# Side-chain preferences of a minibinder against a Heliorestis KOW domain-containing protein

The binder covered a surface of β-strands, rich in valine and phenylalanine and bordered by basic residues, on a KOW domain-containing protein from Heliorestis. The target sequence may represent a single domain of that protein. All structures and outcomes were computed, and none was confirmed by experiment.

Target sequence: MDKKLPVRKKRVRPKSIVSPLQYRKRARALLGKVVVLQTRFRTFVGCLVEVKKGYVALKVFSRVGRVFITIRIPVRSIRRLIAFPCP

Starting design: DDNFDFIYHLYVEHFGKPDPKFEKLLSNMGKAKTKKELKKAFKKADKEIKKLIKEEKKKKNKNMLKTLKGLIKFLFKEKLKEIEEEEANQ

In silico complex, binder last:
Amino acid sequence: MDKKLPVRKKRVRPKSIVSPLQYRKRARALLGKVVVLQTRFRTFVGCLVEVKKGYVALKVFSRVGRVFITIRIPVRSIRRLIAFPCP
Amino acid sequence: DDNFDFIYHLYVEHFGKPDPKFEKLLSNMGKAKTKKELKKAFKKADKEIKKLIKEEKKKKNKNMLKTLKGLIKFLFKEKLKEIEEEEANQ
Repeated sequence: MDKKLPVRKKRVRPKSIVSPLQYRKRARALLGKVVVLQTRFRTFVGCLVEVKKGYVALKVFSRVGRVFITIRIPVRSIRRLIAFPCP
Repeated sequence: DDNFDFIYHLYVEHFGKPDPKFEKLLSNMGKAKTKKELKKAFKKADKEIKKLIKEEKKKKNKNMLKTLKGLIKFLFKEKLKEIEEEEANQ
């Protein structure tokens, strides 16, 4: 018996965390691109440089050191991950 | 950690040279504390990035500038929301 689950339409720009597997597929497609990453408390802009099971690594600019640094952001904390179209 | 500083320093990394006018315009967006200040700063920054895009001849460089333009506009909208929320809570 082939039953379809009720279709849940995700918003075009979801504010909630998606499943870990689905999230990793999206994130891997954005490796090396400039992204906007939103958590509950902050918006980060940076280059996505690493995708792991529990975190992503984002290259951001630090005003304190006036250099680019890499920060790790727990996947669970990510509410939104947006790529900007690049060439 | 200012996101507008990221935009400027990504520009410098890609083009290999500073642009003090562009830096100032982005800094003014980051410093803005009111809707009026932010809208004024955005208008100037948006005009400048449009000019840089028009003057750029290489497709790769033009595409980088278009990415920066999209980021500037997105961050403008996000900061505008933050300021509006702060004003509503006061």

The 90-residue minibinder engaged this surface through helices 1 and 4. Helix 1 lay against target Val45, Phe61 and Phe68, while helix 4 covered target Val34, Val36, Val45, Ile82 and Phe84. Acidic binder residues formed salt bridges with target Lys59 and Arg63. Each mutant carried two edits to the binder and was compared with the parent sequence, meaning the best design up to that point.

## 1. Positions 3 and 71

The first mutant carried phenylalanine in place of Asn3 and tyrosine in place of Leu71. Asn3 had hydrogen-bonded to the target backbone at Thr43 and Val45, and Leu71 had rested on target Val34, Val45 and Phe84. Predicted binding was reduced. No reliable pose emerged, but phenylalanine could not have supplied those hydrogen bonds, and tyrosine may have been too bulky.

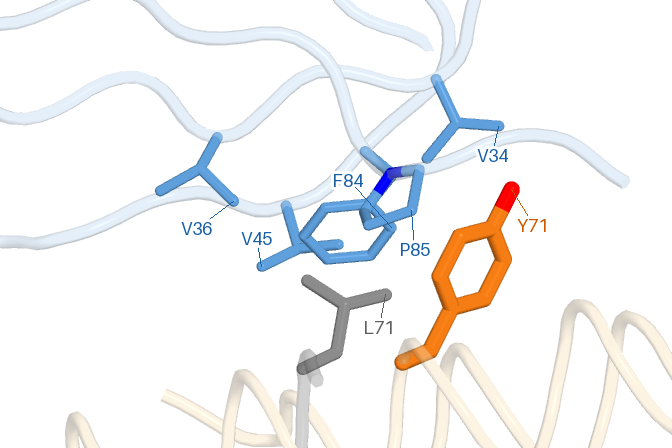
Tyrosine (orange) in place of Leu71 (gray), with target residues in blue, including Val34, Val45 and Phe84. Only one of the repeated predictions is pictured each time, with dashes for its possible hydrogen bonds; the description keeps to bonds found in a majority of the models.

## 2. Positions 6 and 63

Histidine was introduced in place of Phe6, and valine in place of Asn63. Phe6, in helix 1, had touched target Val45, Gly46, Val60, Phe61 and Phe68, whereas Asn63, in helix 4, had no consistent partner. The edits were predicted to impair binding. The binder's placement was uncertain, so contacts offered no explanation.

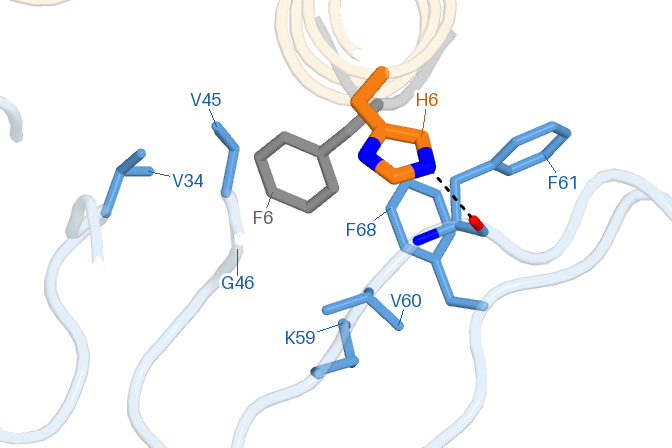
Histidine in place of Phe6, with target Val45, Val60, Phe61 and Phe68.

## 3. Positions 10 and 71

This mutant had tryptophan in place of Leu10 and phenylalanine in place of Leu71. The two leucines had reached target Val34 from helices 1 and 4, respectively. Predicted binding was greatly reduced. Although the complex could not be modelled with confidence, two larger rings converging on one patch might have held the helices away from the strands.

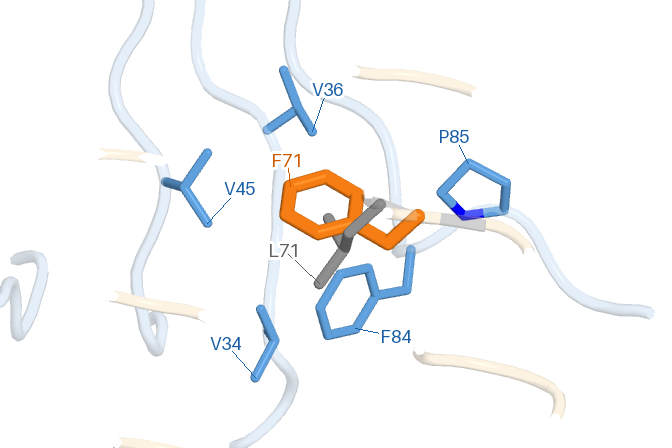
Phenylalanine in place of Leu71, with target Val34, Val36, Val45 and Phe84.

## 4. Positions 2 and 63

Valine in place of Asp2 was paired with glutamine in place of Asn63. Asp2, in the N-terminal loop, had formed a salt bridge with target Arg63, while Asn63 lacked a stable contact. The mutant was less likely to bind, by the model. Its pose was unresolved, though losing the charge pair was a plausible cause.

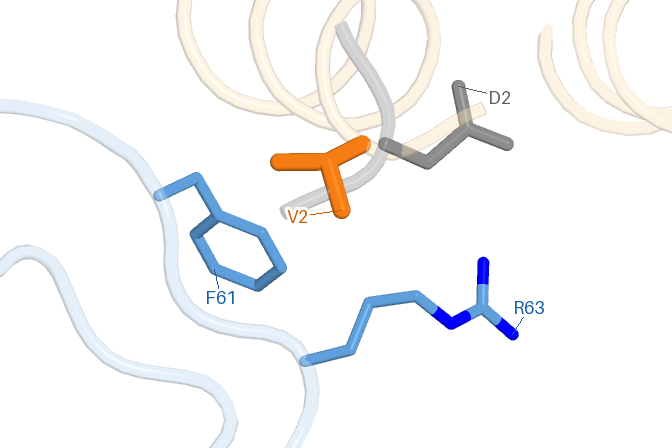
Valine in place of Asp2, with target Phe61 and Arg63.

## 5. Positions 3 and 58

Alanine in place of Asn3 accompanied serine in place of Lys58, a loop residue without a regular target partner. Asn3 had bonded to the target backbone and touched target Phe44 and Val45. The pair was expected to hurt binding. Ala3 retained only the contact with target Val45, suggesting a cost from the missing hydrogen bonds, although the serine may have contributed.

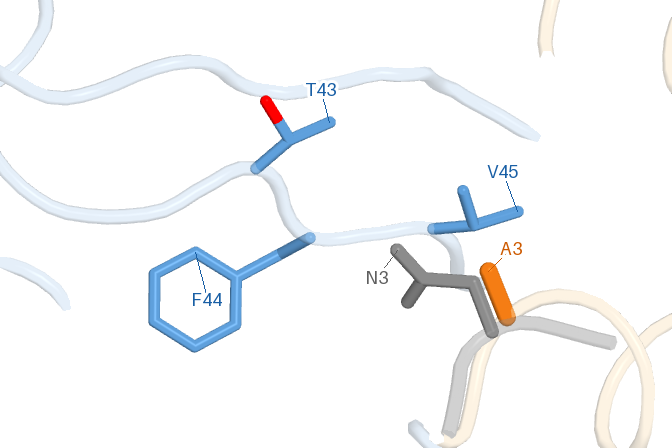
Alanine in place of Asn3, with target Thr43, Phe44 and Val45.

## 6. Positions 6 and 9

Leucine was put in place of both Phe6 and His9, whose rings had met target Phe61 and Phe68 from successive turns of helix 1. These edits were predicted to diminish binding sharply. No dependable structure resulted, but branched aliphatic side chains may have matched this aromatic patch poorly despite their hydrophobicity.

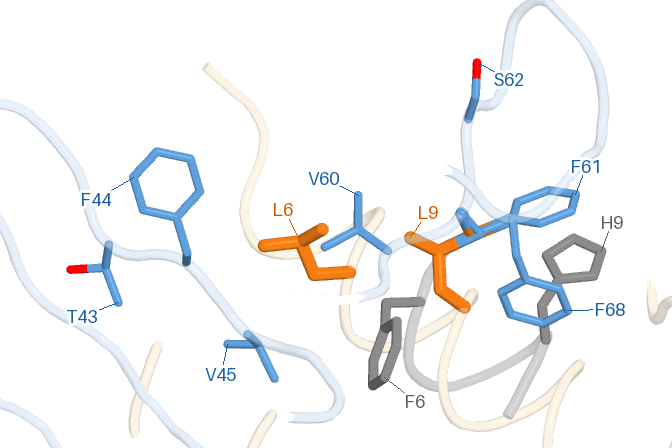
Leucines in place of Phe6 and His9, with target Val45, Phe61 and Phe68.

## 7. Positions 5 and 71

The next mutant combined asparagine in place of Asp5 with arginine in place of Leu71. Asp5 had touched target Phe61 and formed a salt bridge with target Arg63, and Leu71 had sat among target Val34, Val45 and Phe84. Predicted binding was reduced. The geometry was uncertain, but removing a charge pair and forcing a charge among nonpolar groups could each have been costly.

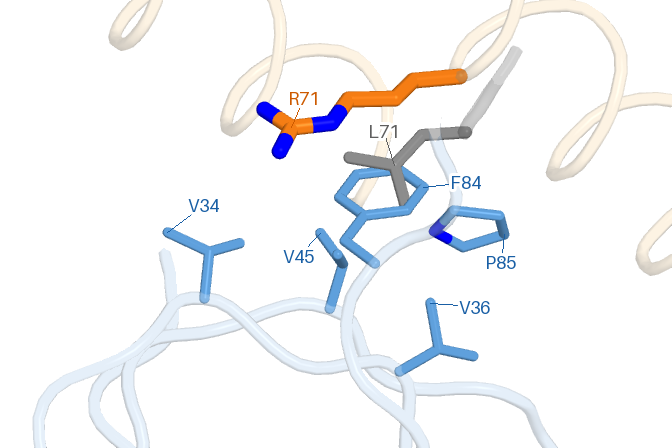
Arginine in place of Leu71, with target Val34, Val45 and Phe84.

## 8. Positions 2 and 74

Asparagine stood in place of Asp2, a partner of target Arg63, and lysine in place of Phe74, which had covered target Val36, Ile82 and Phe84 from helix 4. By the model, binding became less likely. Asn2 exchanged the salt bridge for hydrogen bonds to the target backbone at Phe61 and Arg63. Lys74 kept the ring's neighbours but lay near target Arg80, and binder Glu13 lost its bridge to target Lys59. Poorer charge complementarity was therefore a likely reason.

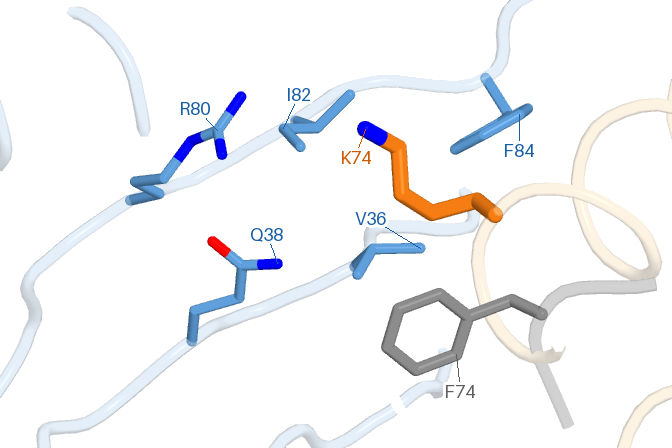
Lysine in place of Phe74, with target Val36, Arg80, Ile82 and Phe84.

## 9. Positions 3 and 6

Leucine was tried in place of both Asn3 and Phe6. The former had hydrogen-bonded to a target strand, and the latter had spanned target Val45, Phe61 and Phe68. The combination was predicted to impair binding severely. There was no trustworthy pose, but the leucines offered neither a polar group nor a broad ring, which may have left helix 1 poorly anchored.

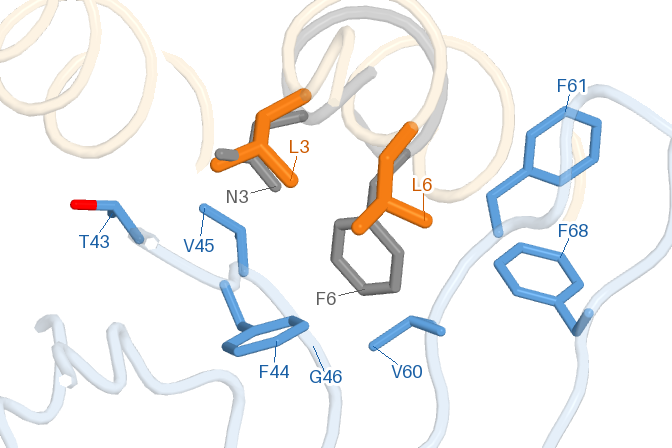
Leucines in place of Asn3 and Phe6, laid onto the parent sequence's pose, with target Thr43, Val45 and Phe61.

## 10. Positions 70 and 75

Helix 4 received alanine in place of Gly70 and glycine in place of Leu75. Gly70 had only grazed target Phe84, while Leu75 had leaned on target Val45. Predicted binding was markedly reduced. The binder could not be positioned reliably, perhaps because glycine at 75 removed a hydrophobic contact and loosened the helix, or because alanine at 70 crowded the target.

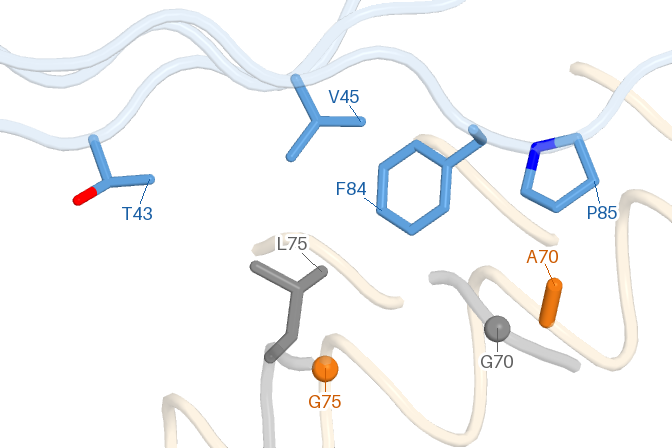
Alanine in place of Gly70 and glycine in place of Leu75, with target Val45 and Phe84.

## 11. Positions 6 and 13

The parent sequence, still the starting design, received glutamine in place of Phe6 and arginine in place of Glu13. Phe6 had occupied the patch around target Val45 and Phe61, and Glu13 had paired with target Lys59. Predicted binding was greatly improved, and both edits were carried forward.

Gln6 still touched target Val45 and Phe61 and added a hydrogen bond to the latter's backbone. Arg13 lay against target Phe68, despite the like charge of target Lys59 nearby. Elsewhere, binder Thr67 reached target Val34, while binder Asp2 lost its salt bridge, Asn3 its bond to target Val45 and Asp5 its contact with target Phe61. The new backbone bond and the arginine's packing may have outweighed these losses, but the two edits could not be credited separately.

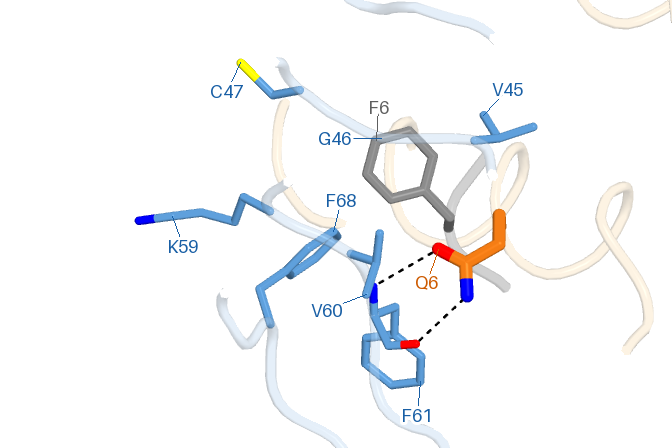
Glutamine in place of Phe6, with target Val45, Val60, Phe61 and Phe68.

## 12. Positions 6 and 70

Methionine in place of Gln6 was combined with phenylalanine in place of Gly70. Gln6 had bonded to the backbone of target Phe61, and Gly70 had scarcely reached target Phe84. The mutant was far less likely to bind, by the model. The binder shifted, with Met6 against target Val45, Gly46 and Phe68, Phe70 against target Pro85, and Arg13 parted from target Phe68. Either the lost hydrogen bond or the added bulk could have been responsible.

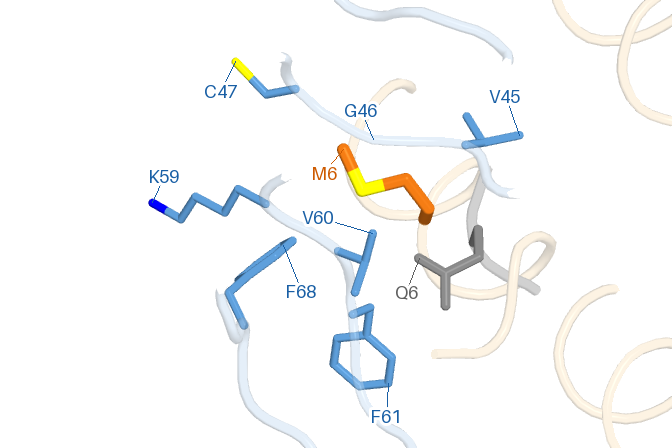
Methionine in place of Gln6, with target Val45, Gly46, Phe61 and Phe68.

## 13. Positions 6 and 63

This mutant bore leucine in place of Gln6, the partner of target Val45 and Phe61, and tyrosine in place of Asn63, which had no lasting contact. The edits were expected to hurt binding considerably. No convincing pose was obtained. Leucine, like methionine, lacked the hydrogen-bonding amide, which may have mattered, though a tyrosine effect could not be excluded.

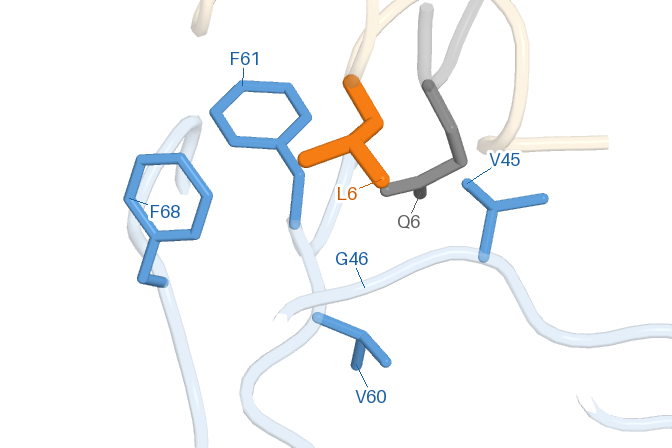
Leucine in place of Gln6, with target Val45, Phe61 and Phe68.

## 14. Positions 10 and 74

Tyrosine was set in place of Leu10, and aspartate in place of Phe74. In the parent sequence, Leu10 touched target Phe68, and Phe74 covered target Val36, Arg80, Ile82 and Phe84. Predicted binding was strongly reduced. The arrangement remained doubtful, but a short, charged aspartate probably suited that largely nonpolar patch badly, and tyrosine may have been too large.

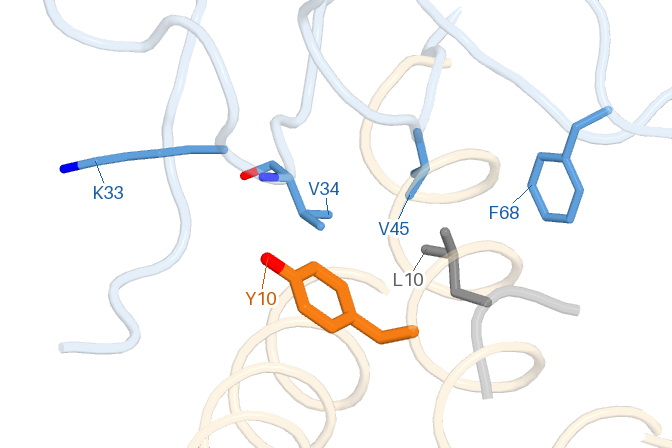
Tyrosine in place of Leu10, laid onto the parent sequence's pose, with target Val34, Val45 and Phe68.

## 15. Positions 74 and 78

Alanine in place of Phe74 came with arginine in place of Glu78. Phe74 had covered the patch around target Ile82, while Glu78 had hydrogen-bonded to target Gln38 and formed a salt bridge with target Arg80. The pair was predicted to diminish binding substantially. Without a secure pose, lost packing and repulsion from target Arg80 remained only plausible explanations.

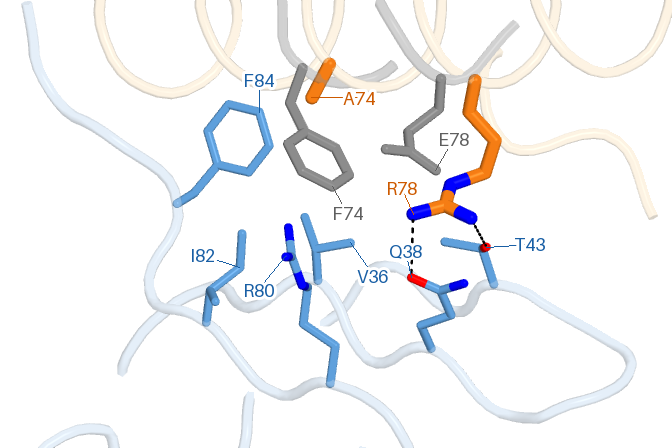
Alanine in place of Phe74 and arginine in place of Glu78, with target Gln38, Arg80, Ile82 and Phe84.

## 16. Positions 3 and 71

Alanine in place of Asn3 returned, now with proline in place of Leu71. Asn3 had bonded to the backbone of target Thr43, and Leu71 had contacted target Val45 and Phe84. The edits were predicted to improve binding, and both entered the parent sequence.

Ala3 only brushed the target, while Pro71 nestled against target Val36, Val45 and Phe84. The backbone hydrogen bond of binder Gln6 moved from target Phe61 to target Val45, which gained binder Ile7 and Leu10 as neighbours and lost Leu75. Proline usually strains a helix, but its compact ring may have allowed this repacking. Gln6 may also have taken over the role of Asn3, which Phe6 could not do in mutant 5. Neither edit was tested alone.

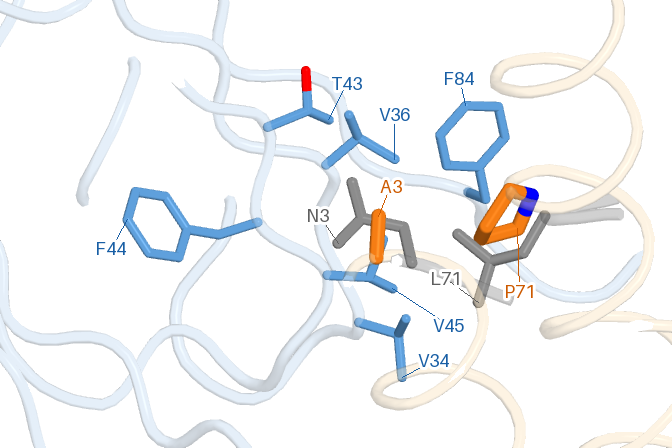
Proline in place of Leu71 and alanine in place of Asn3, with target Val36, Thr43, Val45 and Phe84.

## 17. Positions 1 and 9

Glutamine in place of Asp1 was joined by phenylalanine in place of His9. Asp1 had made glancing contact with target Thr43, and His9 had rested on target Phe61 and Phe68. Predicted binding was greatly reduced. Gln1 skimmed target Arg63, and Phe9 kept both aromatic partners. Binder Thr67 gained target Cys86, and binder Asp5 no longer packed against target Arg63. These modest changes did not explain so large an effect.

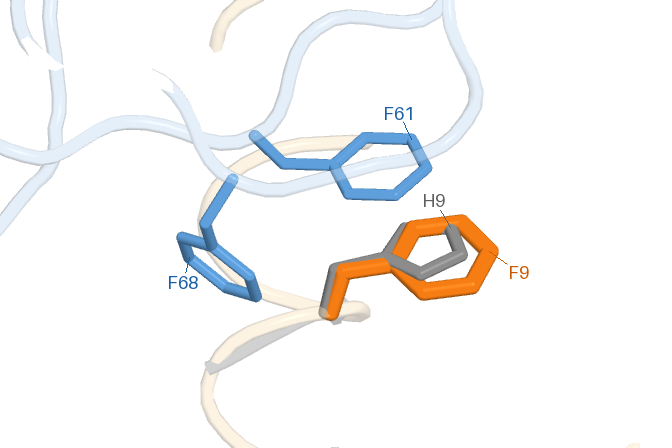
Phenylalanine in place of His9, with target Phe61 and Phe68.

## The best design and the preferences of the target

Mutant 16 was the best design overall, with alanine in place of Asn3, glutamine in place of Phe6, arginine in place of Glu13 and proline in place of Leu71. Its predicted binding was greatly improved over the start, and its interface was modelled with confidence.

Final design: DDAFDQIYHLYVRHFGKPDPKFEKLLSNMGKAKTKKELKKAFKKADKEIKKLIKEEKKKKNKNMLKTLKGPIKFLFKEKLKEIEEEEANQ

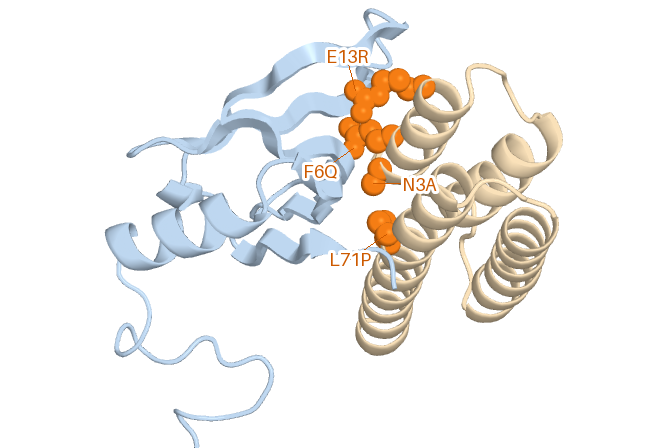
The whole final complex, with the target in pale blue, the binder in pale orange and the side chains that differ from the start as orange spheres.

The predictions favored hydrophobic coverage of target Val34, Val36, Val45 and Phe84, combined with a hydrogen bond to the target backbone. Because edits came in pairs, preferences at individual positions remained inferences.

On helix 1, the favored arrangement had glutamine at 6 to supply that bond, aliphatic residues at 7 and 10 over target Val45, and histidine at 9 and arginine at 13 against target Phe68. On helix 4, it had glycine at 70, compact proline at 71, phenylalanine at 74 and leucine at 75. At the margins, acidic residues at 2 and 5 paired with target Arg63, and glutamate at 78 with target Arg80.

The predictions disfavored mutants with leucine, methionine or histidine at 6, leucine or phenylalanine at 9, aromatic bulk at 10, 70 or 71, or charge at 71 or 74. They also disfavored those lacking one of the acids facing target Arg63 and Arg80, whereas the salt bridge to target Lys59 appeared dispensable. Close fit and a well-placed polar group seemed to suit this surface better than added size or hydrophobicity.